# Nanobody design against a Lachnospiraceae acylphosphatase

The target is an acylphosphatase from Lachnospiraceae.

Target sequence: MQRRQLIFSGRVQGVGFRFTAGNIASDLGLTGWVKNNLDGTVTMEVQGDSLKIYQLIKELKNDGYIEIEHIESCSKDIVDNESKFRTIY

Starting nanobody, numbered sequentially along the chain: QVQLVESGGGLVQPGGRLRLSCAASGFLSDDGSMQWYRQSPGTERELVAAIISIIGSTDYGDSVKGRFTISRDNAKTTVYLEMNSLKPEDTATYYCSADLIRTEYWGRGTQVTVSS

Backbone model:
Amino acid sequence: MQRRQLIFSGRVQGVGFRFTAGNIASDLGLTGWVKNNLDGTVTMEVQGDSLKIYQLIKELKNDGYIEIEHIESCSKDIVDNESKFRTIY
Amino acid sequence: QVQLVESGGGLVQPGGRLRLSCAASGFLSDDGSMQWYRQSPGTERELVAAIISIIGSTDYGDSVKGRFTISRDNAKTTVYLEMNSLKPEDTATYYCSADLIRTEYWGRGTQVTVSS
């Protein structure tokens, strides 16, 4: 169990990133949130099993419309009682 | 193209230790996962350990937690499995795997036998 902040760069806005990430994260039992940034990147905080977080990243990179060029990654403290993965506007 | 070669297997007594090495040739990206699996005859391959560079994490199968350690060198060309407090049930062929997101590579395996 860990929590990561991920900042995705590339063709990541306007391509269904947040919808796709939400579906994959929910299917994997991951919690957290995803948000578009003003600079064109996408920030995600995601919490759950380490291999499931890796699976989420793999599925996002294998999507046909999303083109991730770089991911910044750092550790975050666990958020207790988080039960959903949600989109932030 | 990537080739993976495991080494360091052998025969060891219960309670002993071994260090397995997985040498990679060819190009490896930093955003993949390097993994150790094992398989005994008549069983499915099971995950032993993973080092997941993109999230700075390691993970272990329940049966080896606290006894085995996965690591890699700073050049990122060799992955190790330090195996301590070995038990007869650790007897298996150990395989190195590289999960490079779009492509998966496997080594040939190295035999570990834990027996009196």

All structures and changes in binding described here are computed predictions, not laboratory measurements.

## Positions in CDR2 and CDR3

As a variant of the starting nanobody, our first parent, I52W is predicted to be a weaker binder of the target. In the parent, I52 of CDR2 rests against Y54, a tyrosine on a target helix. With tryptophan there, the complex has no reliable predicted arrangement. The larger indole ring may not fit where isoleucine does, and I52 is kept.

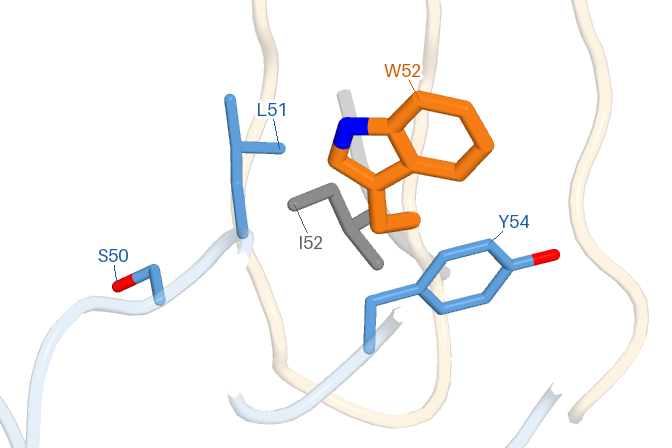
I52W near target S50, L51 and Y54, with the old side chain in gray, the new one in orange and target residues in blue. Each close-up shows one of several predicted models, with close polar atoms joined by dashes; the text counts only contacts that most of the models share.

Next comes D99T in CDR3: predicted binding goes down. The parent's D99 only grazes target Y54 and K58, and the threonine design cannot be placed with confidence. Losing a negative charge near a lysine is a plausible cause, even though the original contact is light.

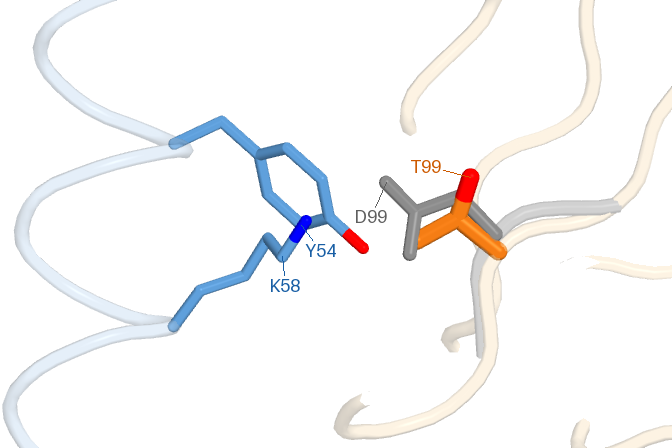
D99T laid onto the parent's pose, with target Y54 and K58.

R102Y, also in CDR3, yields a looser predicted binder. R102 has no consistent contact with the target in this parent, yet replacing it with tyrosine leaves the binding mode uncertain. The contacts do not explain the loss.

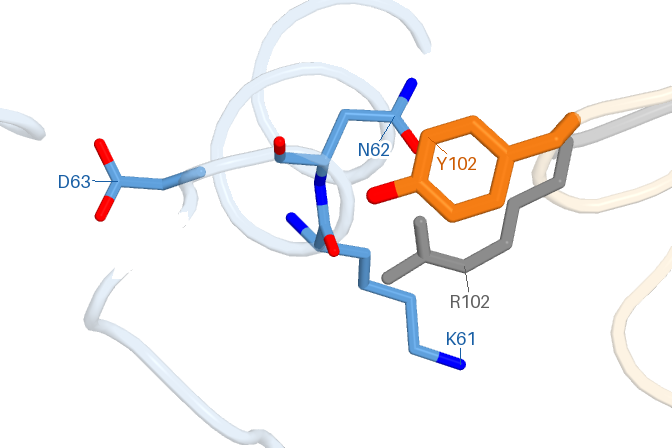
R102Y laid onto the parent's pose, with target K61, N62 and D63.

As another variant at that position, R102E is modelled as a weaker binder. The mutation reverses the charge, and again no dependable complex emerges. Arginine may contribute through overall charge or loop shape, but this is conjecture. The starting nanobody remains the parent.

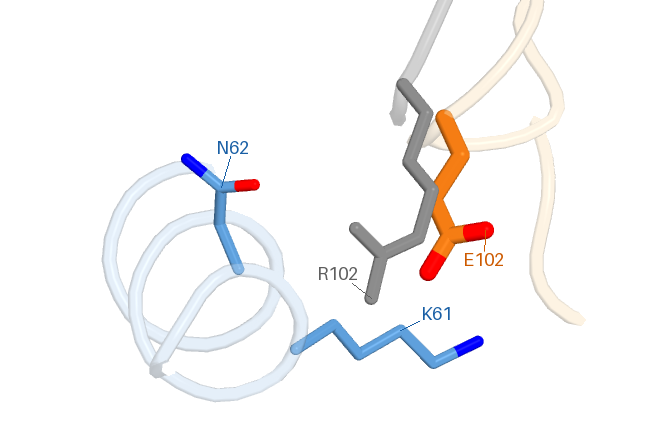
R102E with target K61 and N62.

## The CDR2 tip and CDR1

Consider I55L in CDR2: predicted binding goes up. Isoleucine lies against target R4 and S50. Leucine keeps both contacts, reaches helix residues I53 and Y54, and makes backbone hydrogen bonds to Q2 and R4 on a target strand. Elsewhere, binder I54 gains a backbone hydrogen bond to target R4, and binder L47 meets target L51.

The two side chains are isomers, but leucine branches one carbon farther from the backbone. That shape probably lets the loop settle closer to both strand and helix. This design becomes the parent.

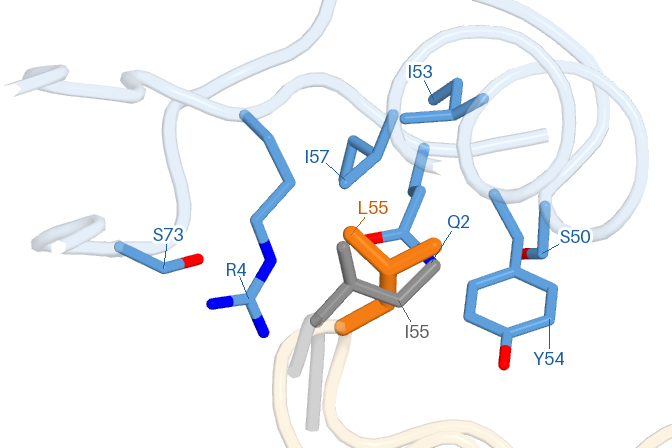
I55L with target Q2, R4, S50, I53 and Y54 among the surrounding residues.

Applied to this new parent, G32A in CDR1 yields a tighter predicted binder. Neither glycine nor alanine makes lasting contact with the target, so direct interactions cannot account for the gain. Alanine allows fewer backbone conformations and may steady the loop. The parent now carries I55L and G32A.

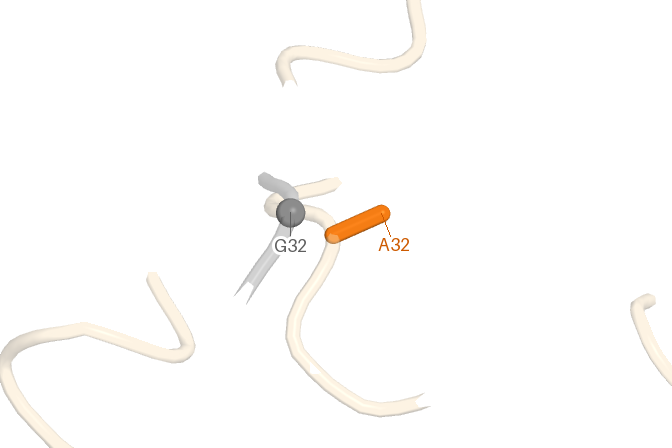
G32A, with no target residue close enough to be drawn.

As a variant of that parent, S33L is expected to be a much weaker binder. S33 of CDR1 sits against target Y54. Leucine touches the same ring, but the nanobody shifts on the target. Binder D31 and D99 gain salt bridges to target K61 and K58 respectively, and D99 gains a backbone hydrogen bond with Y54.

Meanwhile, binder Q35 loses its hydrogen bond to Y54, and binder L47 and I54 part from target L51 and I57. The extra bulk seems to force a poorer fit that the new polar contacts cannot make up for.

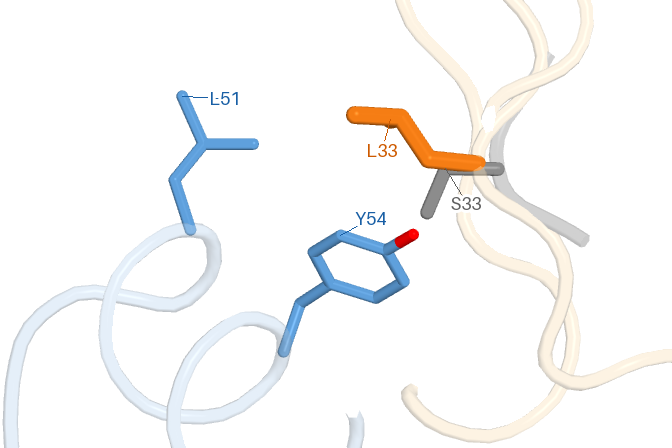
S33L with target L51 and Y54, the old binder laid onto the new pose.

Back in CDR2, take L55P: predicted binding drops sharply. Leucine supplies backbone hydrogen bonds to target Q2 and R4 as well as broad side-chain packing, whereas the proline design finds no convincing position on the target. Proline has no amide hydrogen to donate, restricts the backbone and lacks leucine's reach. Any of these could matter here.

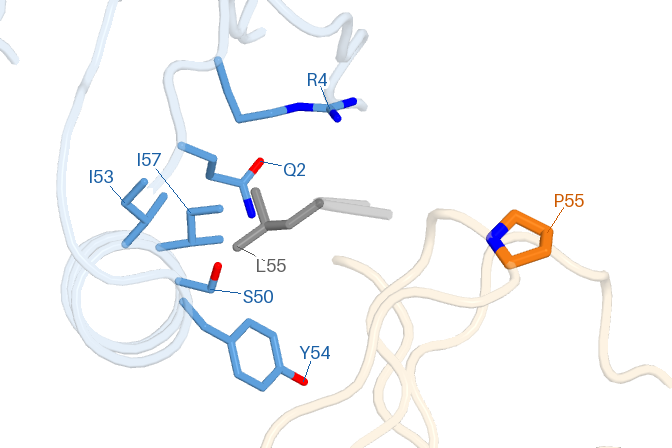
L55P laid onto the parent's pose, with target Q2, R4, S50, I53, Y54 and I57.

In CDR1, S33R yields a far looser predicted binder. Arginine retains serine's contact with target Y54 and adds a backbone hydrogen bond to it, but the nanobody shifts again. Binder D31 forms a salt bridge with target K61, and binder I54 packs against target S73.

The losses match those of S33L: the Q35 hydrogen bond to Y54 and the packing on target L51 and I57. Since one substitute is nonpolar and the other charged, size is the likely common cause. The parent is unchanged.

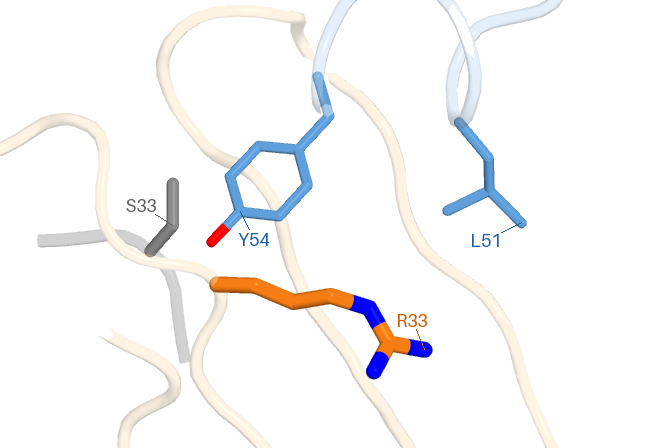
S33R with target L51 and Y54.

## CDR3 and target residues 68 to 71

As a variant of the parent, I101Y is predicted to bind more weakly. I101 of CDR3 lies across target I68, E69, H70 and I71. Tyrosine keeps H70 and I71 and gains a backbone hydrogen bond with target K61, but gives up I68 and E69. A branched aliphatic side chain appears to cover this stretch better than an aromatic ring does.

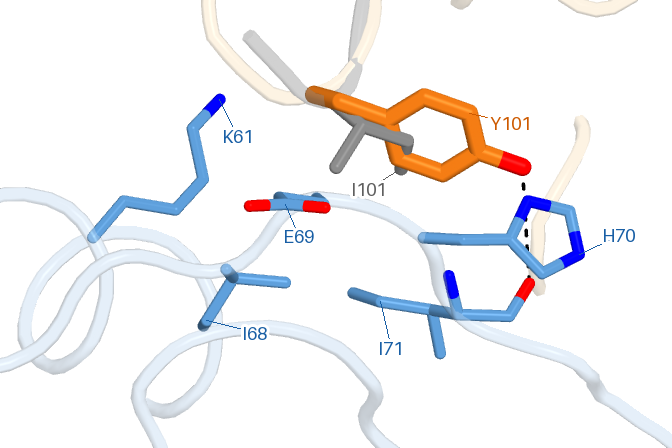
I101Y with target K61, I68, E69, H70 and I71.

Now R102N: modelled binding goes down. In the current parent, R102 leans against target E69, while the shorter asparagine merely brushes I68. A long, positive side chain is a reasonable partner for a glutamate, although no salt bridge is seen. Tyrosine, glutamate and asparagine all remove that charge, and all fare worse than arginine.

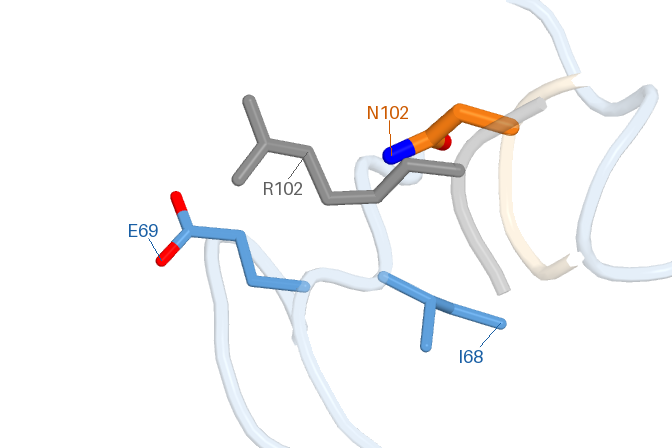
R102N with target I68 and E69.

## CDR1 and CDR2 along the target helix

S33D, applied to the same parent, yields a looser computed binder. Aspartate touches target Y54 as serine does. Binder I54 gains contact with that tyrosine, and binder D99 trades its salt bridge with target K61 for one with K58. The loss is milder than with leucine or arginine, which fits aspartate's smaller size, though its charge may also be unwelcome beside the ring.

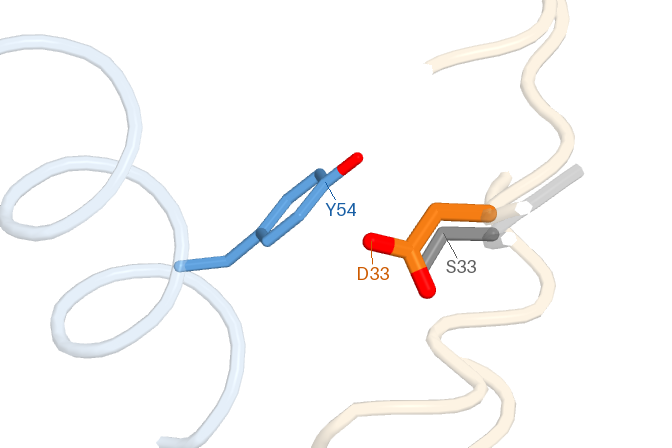
S33D with target Y54.

As a variant of the parent, Q35E is predicted to be a stronger binder. Q35, at the end of CDR1, hydrogen bonds to target Y54 and packs against it. Glutamate has nearly the same shape, preserves both interactions and adds a salt bridge to target K58. Binder D99 also gains a bridge to K58, while binder L47 loses contact with target L51.

The likely benefit is a complementary charge added without disturbing the fit at Y54. Q35E joins I55L and G32A in the parent.

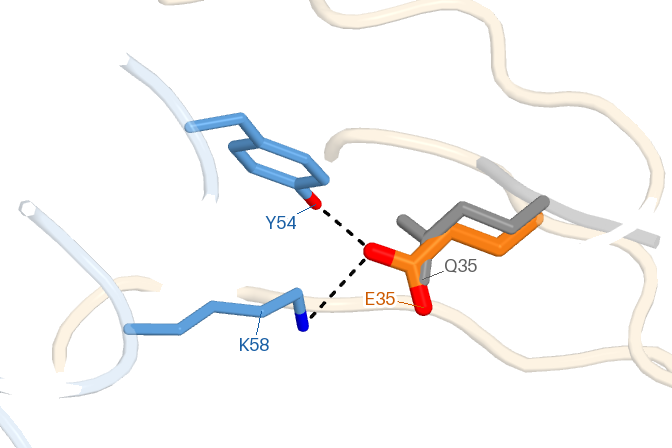
Q35E with target Y54 and K58.

The reversal L55I comes next: predicted binding goes down. Isoleucine keeps the backbone hydrogen bonds to target Q2 and R4 and the packing on R4, S50 and I53, but no longer reaches Y54. Binder Y37 gains a hydrogen bond to target K58 and binder I54 contacts target S73, yet these do not compensate. Because the backbone bonds survive, leucine's advantage seems to lie at least partly in reaching the tyrosine. L55 stays.

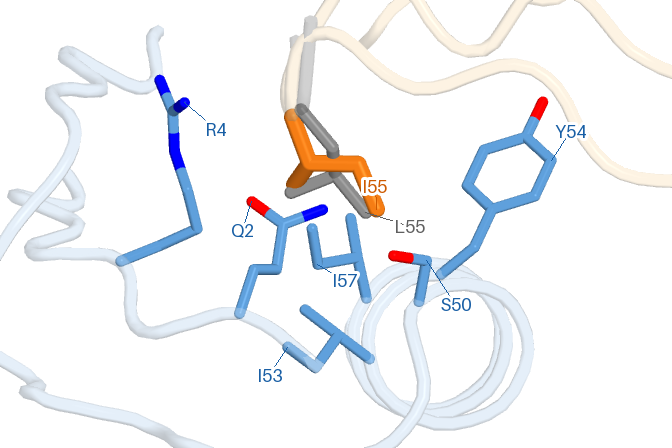
L55I with target Q2, R4, S50, I53, Y54 and I57.

S57G in CDR2 yields a much looser predicted binder. Binder S57 only skims target Q2 and S50, and glycine makes no stable contact. The effects spread further: binder L55 loses its backbone hydrogen bond to target Q2, and binder D59 comes close to the like charge of target D49. Serine probably helps maintain the loop's shape, which would explain how a lightly contacting residue can matter so much.

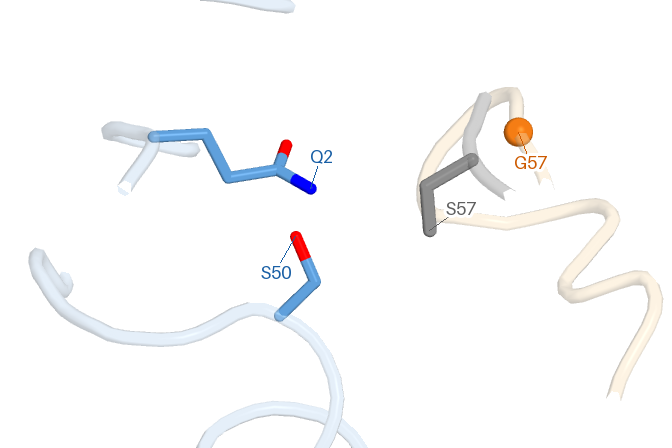
S57G with target Q2 and S50.

As a variant of the parent, S33G is expected to be a weaker binder. Without serine's side chain, the contact with target Y54 becomes marginal. Binder I54 also loses its packing on target I57, and binder L55 loses target S50. Larger and smaller replacements both fare worse, suggesting that serine is about the right size for this space.

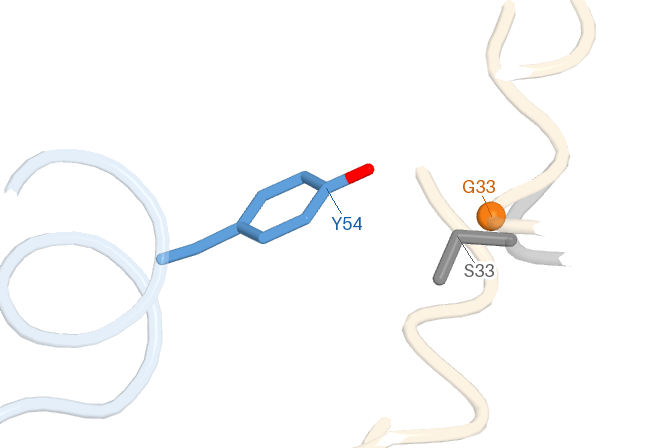
S33G with target Y54.

## What the target wants from a binder

The best design overall carries G32A, Q35E and I55L. It is predicted to bind far better than the starting nanobody, and its interface is modelled with confidence.

Final sequence: QVQLVESGGGLVQPGGRLRLSCAASGFLSDDASMEWYRQSPGTERELVAAIISILGSTDYGDSVKGRFTISRDNAKTTVYLEMNSLKPEDTATYYCSADLIRTEYWGRGTQVTVSS

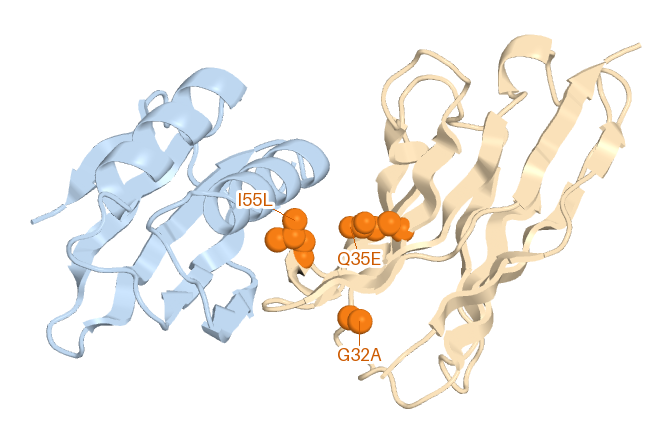
The final complex, with the target in pale blue, the binder in pale orange and the side chains that differ from the start as orange spheres.

The predictions favor a close fit around target Y54, which binder S33, E35, I52, L55 and D99 all contact. They prefer a small serine at 33, isoleucine over tryptophan at 52, and leucine at 55, where the side chain reaches the helix while the backbone bonds to target Q2 and R4. Binder I54 and D59 extend the interface to target I57, I71, S73 and L51, though neither position was varied.

The target's lysines favor acidic partners in these models: binder E35 pairs with K58, and D99 with both K58 and K61. Farther along CDR3, isoleucine at 101 suits target I68, E69 and I71, and arginine at 102 suits E69. Alanine at 32 and serine at 57 are preferred over glycine, perhaps because they support their loops.

The predictions disfavor bulk at 33 and 52, glycine or aspartate at 33, proline at 55, tyrosine at 101, and loss of the charges at 99 and 102. They also caution against judging a mutation by its new hydrogen bonds or salt bridges alone, since several designs gain these while losing packing and are predicted to bind more weakly.